# Designing a nanobody against a clostridial MobB domain protein

The target is a molybdopterin-guanine dinucleotide biosynthesis protein B (MobB) domain-containing protein from Clostridia.

Target sequence: MNKTQKPVICVVGKSKVGKTSFLEKLILELKQRHYRVGTIKHYHGEFEIDRPGKDTWRHAYAGADAVVISTPKKAALIKKLDQELPVDQIIPLLGEVDLVLAEGYKKEDYAQIEVCHPDITKLPSSNKLLVRVYCIPQNGSKPAFRTEDIQKIANLIEEKFLLS

Starting nanobody, numbered sequentially along the chain: QVQLQESGGGLVQAGGSLRLSCAASGTLFSNNVMGWYRQAPGKERELVAGINNVLRTKYADSVKGRFTISRDNAKNTVYLQMNSLKPEDTAVYYCAVRIWVGGGINSAKYYWGQGTQVTVSS

Every structure and every change in binding described here is a computed prediction, not a measurement.

1. With S30L in CDR1 and G103N in CDR3, the first mutant is predicted to bind worse than the starting design, our initial template. The binder's Ser30 hydrogen-bonds to the target's Arg36, while leucine, which has no polar group, only rests against target Glu96. Gly103 makes a backbone hydrogen bond with Val8, on a target strand, and Asn103 gives that up for packing against Val8 and target Tyr110. Trading hydrogen bonds for packing may be the cost, though either swap could be responsible.

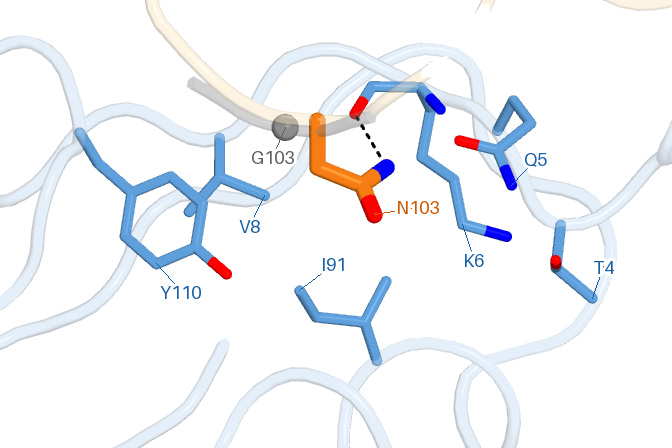
G103N near target Gln5, Val8 and Tyr110, with the old side chain in gray, the new one in orange and target residues in blue. The close-ups each come from a single predicted structure, whose polar contacts are dashed; the text counts only contacts that most of the models share.

2. Pairing S30L with R56K in CDR2 also gives a mutant predicted to bind worse. Leu30 again exchanges the bond to target Arg36 for contact with Glu96. The template's Arg56 forms a salt bridge with target Glu158 and lies against Arg33 and Tyr35. Lysine keeps the bridge but loses the packing, and its positive charge is still close to that of Arg33. S30L is a suspect because both mutants share it, but it is not tested alone.

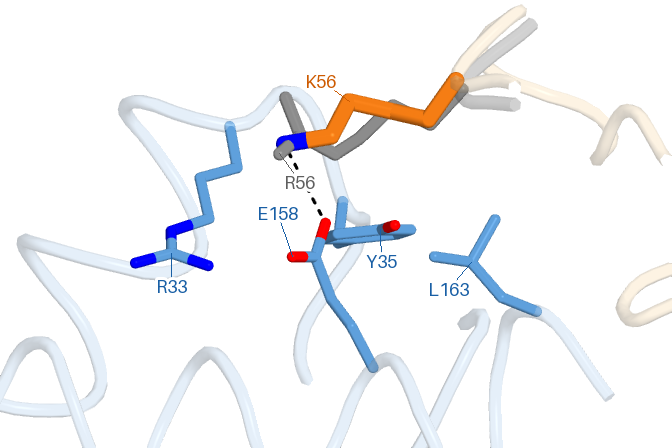
R56K beside target Arg33, Tyr35 and Glu158.

3. The swaps S30Y, N31I and R56M make predicted binding far worse. No reliable bound structure emerges, so we can only reason from the template. There, Asn31 in CDR1 nestles against the target's Lys6 and Asp98, charged neighbours that may suit an amide better than a greasy isoleucine. Methionine cannot reproduce Arg56's salt bridge to target Glu158, and tyrosine is much larger than Ser30.

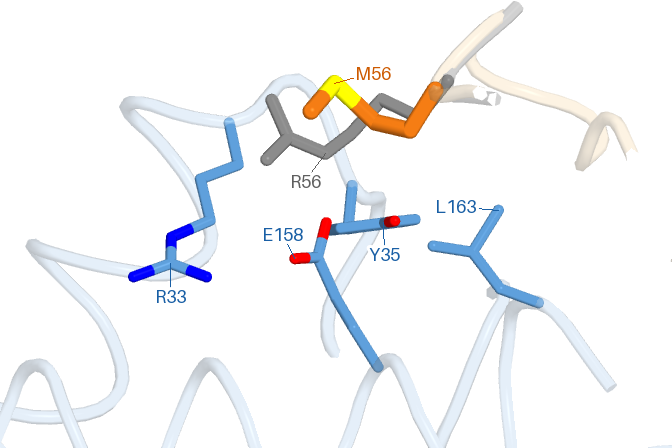
R56M laid onto the template's pose, near target Arg33, Tyr35 and Glu158.

4. A mutant carrying N31S, R98S and I105F is predicted to bind far worse, and its position on the target is uncertain. In the template, Arg98 of CDR3 hydrogen-bonds to the backbone of target Phe161 and Ser164, at the very end of the chain. Serine is probably too short to do the same. The other swaps shrink Asn31 beside target Lys6 and Asp98, and put a rigid ring where Ile105 meets target Ala111.

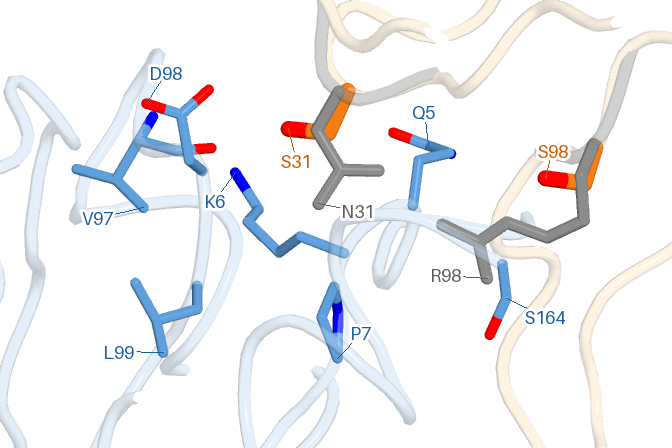
N31S and R98S laid onto the template's pose, with target Lys6, Asp98 and Ser164.

5. Next come G102Y, G103Y and I105S, all in CDR3, and the mutant is predicted to bind worse. The template's glycines make backbone hydrogen bonds with the target, Gly102 with Thr4 and Gly103 with Val8, and both bonds disappear. Tyr102 does pack against and hydrogen-bond to target Tyr110, but Tyr103 only grazes Lys3. Ser105 loses the contact with target Ala111 and just brushes Asp109. Bulky rings may keep this loop from lying close along the target's backbone.

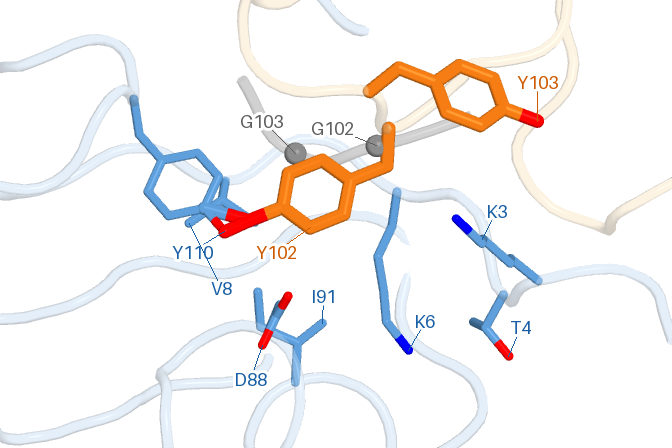
G102Y and G103Y among target Lys3, Thr4, Val8 and Tyr110.

6. Predicted binding is far worse with V33L in CDR1 and W100I and V101D in CDR3. The model cannot place this mutant with confidence. The template's Trp100 spans both ends of the target chain, lying against Gln5, Lys6, Pro7 and Phe161 and hydrogen-bonding to the Phe161 backbone. Isoleucine has neither the broad ring nor its NH donor, which is a plausible cause. However, the mutant also enlarges Val33 against target Leu163 and adds a charge at Val101, whose backbone bonds to target Asn2.

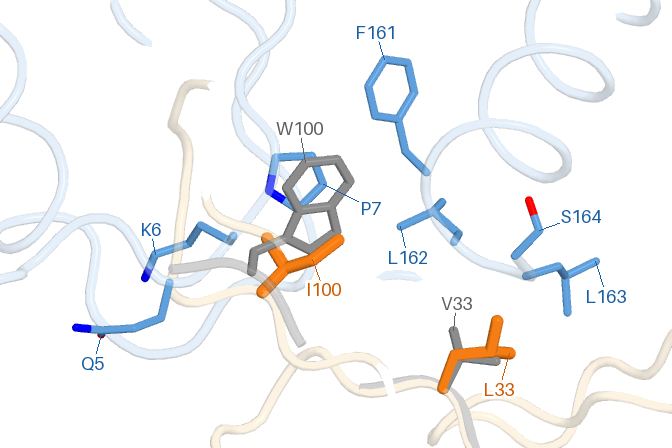
W100I and V33L laid onto the template's pose, near target Pro7, Phe161 and Leu163.

7. Combining V33G with the CDR2 swaps N52V and T57F yields a mutant predicted to bind far worse, with no dependable pose. In the template, Val33 and Asn52 both press on the target's Leu163, and Asn52 also hydrogen-bonds to Tyr35 and the backbone of Leu162. Glycine removes one side chain and valine removes the other's polar group, which would be expected to loosen the hold on the target's tail. Thr57 hardly reaches Leu163, so the part played by phenylalanine is unclear.

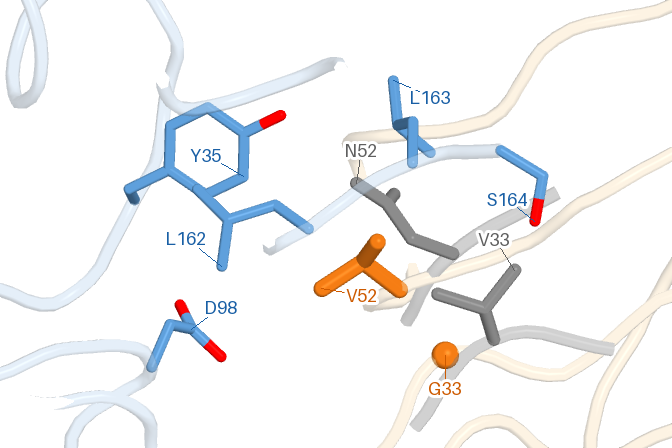
N52V and V33G with target Tyr35, Leu162 and Leu163.

8. With F29S in CDR1 and G103N, the mutant is predicted to bind far better, and it becomes the template. Phe29 has no stable target contact, and Ser29 only skims the target's Lys3 and Gln5. Asn103, however, now keeps the backbone bond with target Val8, adds hydrogen bonds to Gln5 and the Lys6 backbone, and packs against Val8 and Ile91. The binder's Ser30 turns from target Arg36 to the backbone of Lys3, while Trp100 and Gly102 lose their hydrogen bonds to Phe161 and Thr4. G103N also appears in mutant 1, where it makes none of these hydrogen bonds, so its value seems to depend on context. Removing the Phe29 ring may let the loops settle differently, but neither swap can take the credit alone.

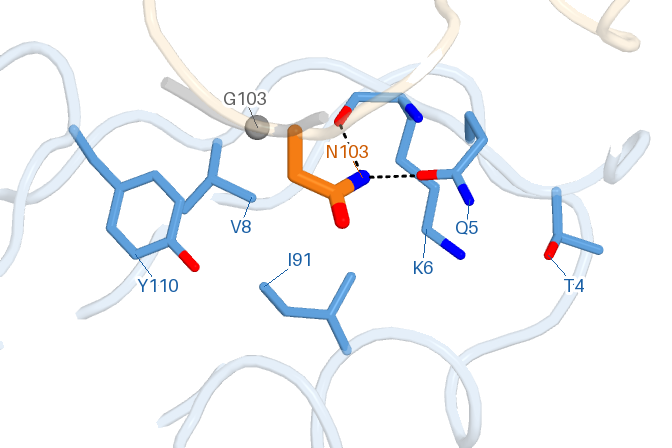
G103N surrounded by target Gln5, Lys6, Val8 and Ile91.

9. Adding S30R, R56K and the CDR3 swap Y110W gives a mutant predicted to bind better, and all three carry forward into the new template. Arg30 gives up serine's hydrogen bonds to target Lys3 and Glu96, but stretches along Arg36, Glu96, Val97 and Asp98 and forms a salt bridge with Asp98. A positive charge plausibly suits this acidic loop, even with Arg36 close by. Lys56 keeps the bridge to target Glu158 and packs on Leu163, away from Tyr35 and the like charge of Arg33. The binder's Trp110 still leans on target Ser164, without tyrosine's hydrogen bond. Elsewhere, Asn31 and Trp100 gain bonds to the target's Phe161 backbone. The gain belongs to the set, especially as R56K is also part of the weaker mutant 2.

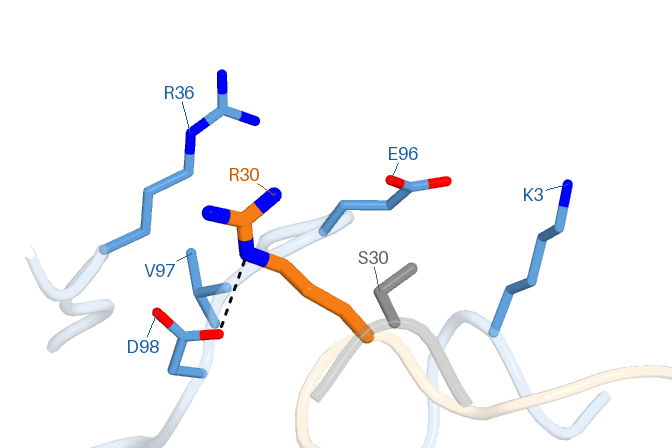
S30R alongside target Arg36, Glu96, Val97 and Asp98.

10. The pair V33A and N52Y is predicted to bind far worse, and no trustworthy complex results. Alanine offers target Leu163 less surface than Val33 does. Tyrosine is probably too long to repeat Asn52's hydrogen bonds to target Tyr35 and the Leu162 backbone. Together with mutant 7, this suggests a close fit around the tail, although both mutants change the two positions at once.

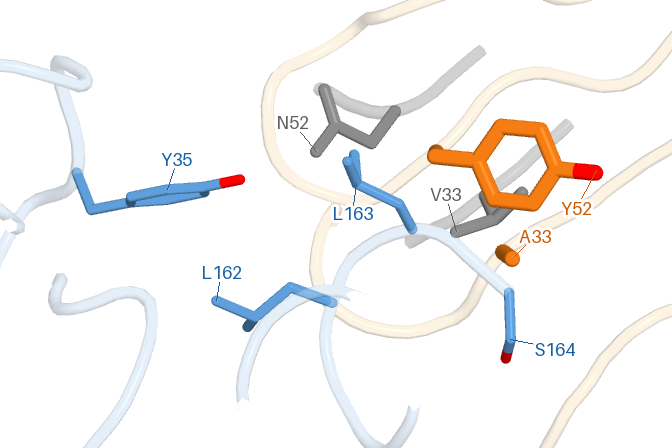
N52Y and V33A near target Tyr35, Leu162 and Leu163.

11. For R30D with G104F and I105W in CDR3, the prediction is far worse binding, and the docking is unresolved. Aspartate would put a negative charge beside target Glu96 and Asp98, where Arg30 makes its salt bridge. Gly104 only brushes target Asp109 and Tyr110, while Ile105 fits against Ala111 and Phe161, and there may be no room here for two large rings. Repulsion, crowding or both could explain the drop.

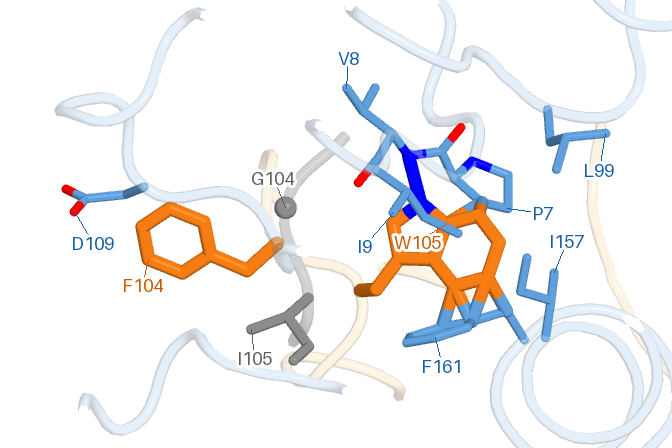
I105W and G104F with target Pro7, Asp109 and Phe161.

12. The mutant with R30Y and G104N is predicted to bind worse. Tyr30 covers the same target residues as arginine, from Arg36 to the Glu96–Asp98 loop, but cannot form the salt bridge with Asp98. Asn104, like glycine, makes only glancing contact with target Asp109 and Tyr110. The missing charge is the likelier cause, though replacing a flexible glycine could matter too.

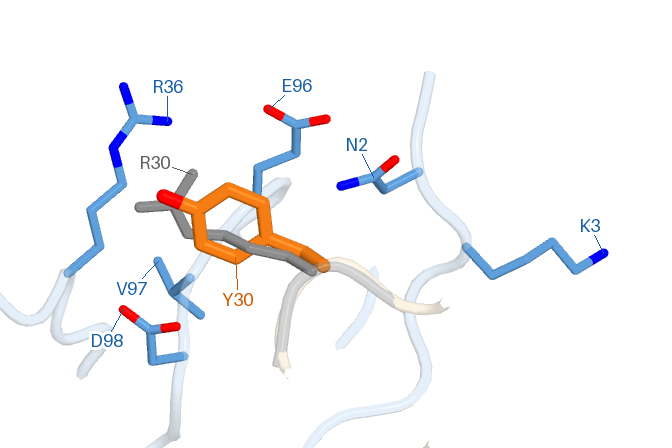
R30Y against target Arg36, Glu96, Val97 and Asp98.

13. Making L28G in CDR1 along with V54F and K58S in CDR2 leaves a mutant predicted to bind far worse. It has no convincing bound arrangement. The template's Lys58 lies against target Leu163 and hydrogen-bonds to its backbone, a reach that serine probably lacks. Val54 sits on target Tyr35, where phenylalanine may be too large. Leu28 scarcely meets target Lys3, so its contacts say little about the result.

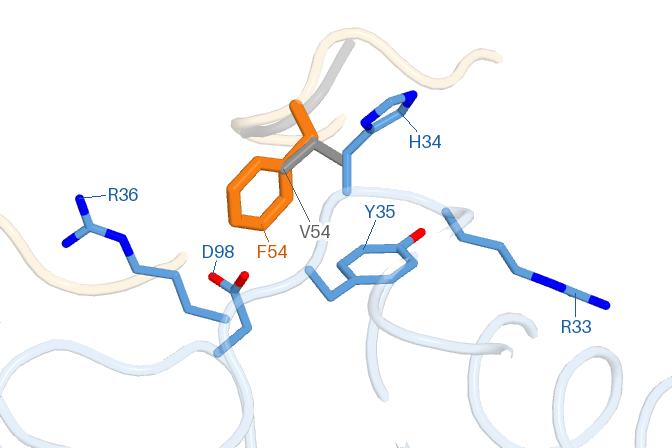
V54F laid onto the template's pose, near target Arg33, Tyr35 and Arg36.

14. Swapping in N31H, K58Y and R98L makes the predicted binding far worse, again without a credible pose. Each replaced residue hydrogen-bonds to the target's backbone: Asn31 at Asp98 and Phe161, Lys58 at Leu163, and Arg98 at Phe161 and Ser164. Leucine's side chain cannot make such bonds, and histidine and tyrosine would present their polar atoms in different places. Losing this network is a reasonable explanation.

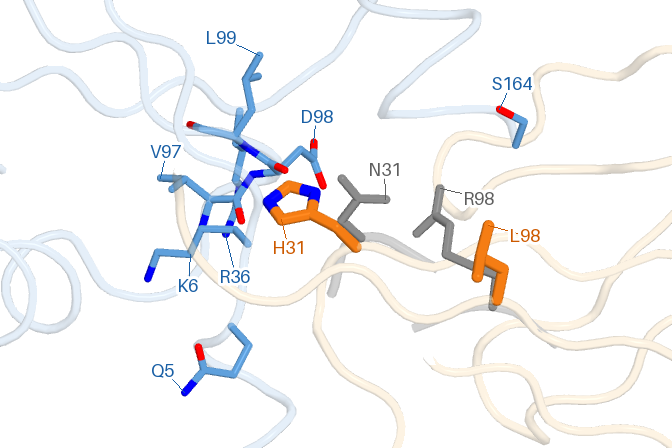
R98L and N31H laid onto the template's pose, with target Lys6, Asp98 and Ser164.

15. With T27H in CDR1 and W110Q, the mutant is predicted to bind far worse and cannot be placed reliably. In the template, Thr27 rests on target Lys3 and Trp110 on target Ser164. Glutamine removes an aromatic surface beside the target's tail, but these modest contacts do not explain so large a fall.

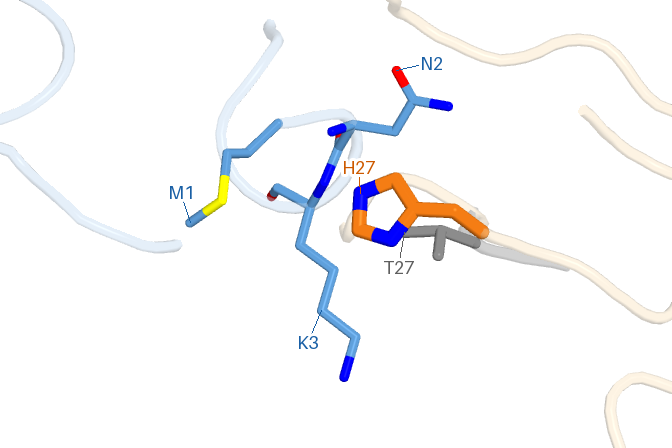
T27H laid onto the template's pose, beside target Met1, Asn2 and Lys3.

The best design overall is mutant 9, which carries F29S, S30R, R56K, G103N and Y110W. It has a confidently modelled interface and is predicted to bind far better than the starting nanobody.

Final sequence: QVQLQESGGGLVQAGGSLRLSCAASGTLSRNNVMGWYRQAPGKERELVAGINNVLKTKYADSVKGRFTISRDNAKNTVYLQMNSLKPEDTAVYYCAVRIWVGNGINSAKWYWGQGTQVTVSS

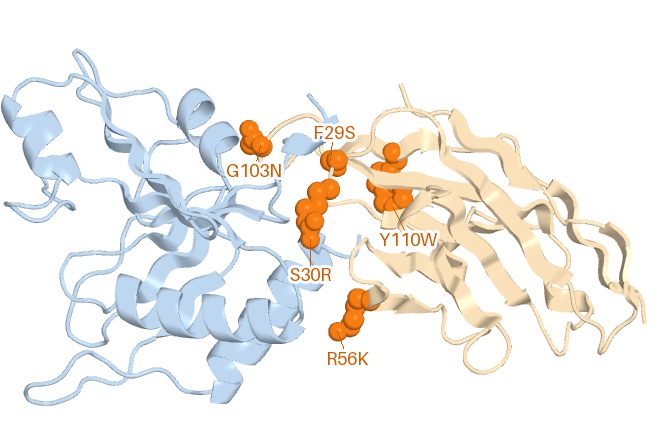
The final complex, with the target in pale blue, the binder in pale orange and the side chains that differ from the start as orange spheres.

So what does this target want? The predictions favor a binder that holds both ends of its chain. At the tail, Phe161 to Ser164, the binder's Asn31, Asn52, Lys58 and Arg98 supply hydrogen bonds to the target backbone, compact Val33 packs on Leu163, and an aromatic residue at 110 covers Ser164. Trp100's broad ring links Phe161 to the target's Gln5–Pro7 stretch. Nearby, a small polar Asn103 is favored when paired with Ser29. Positive side chains at binder positions 30 and 56 meet the target's Asp98 and Glu158, while the moderately sized, nonpolar Val54 and Ile105 fit against its Tyr35 and Ala111.

The predictions disfavor acidic or hydrophobic residues at binder position 30, large rings in the stretch from 102 to 105, and replacing the residues that hold the target's tail through positions 31, 33, 52, 58, 98 and 100. Since every mutant combines swaps, these preferences are inferred from groups of changes and are not established for any single position.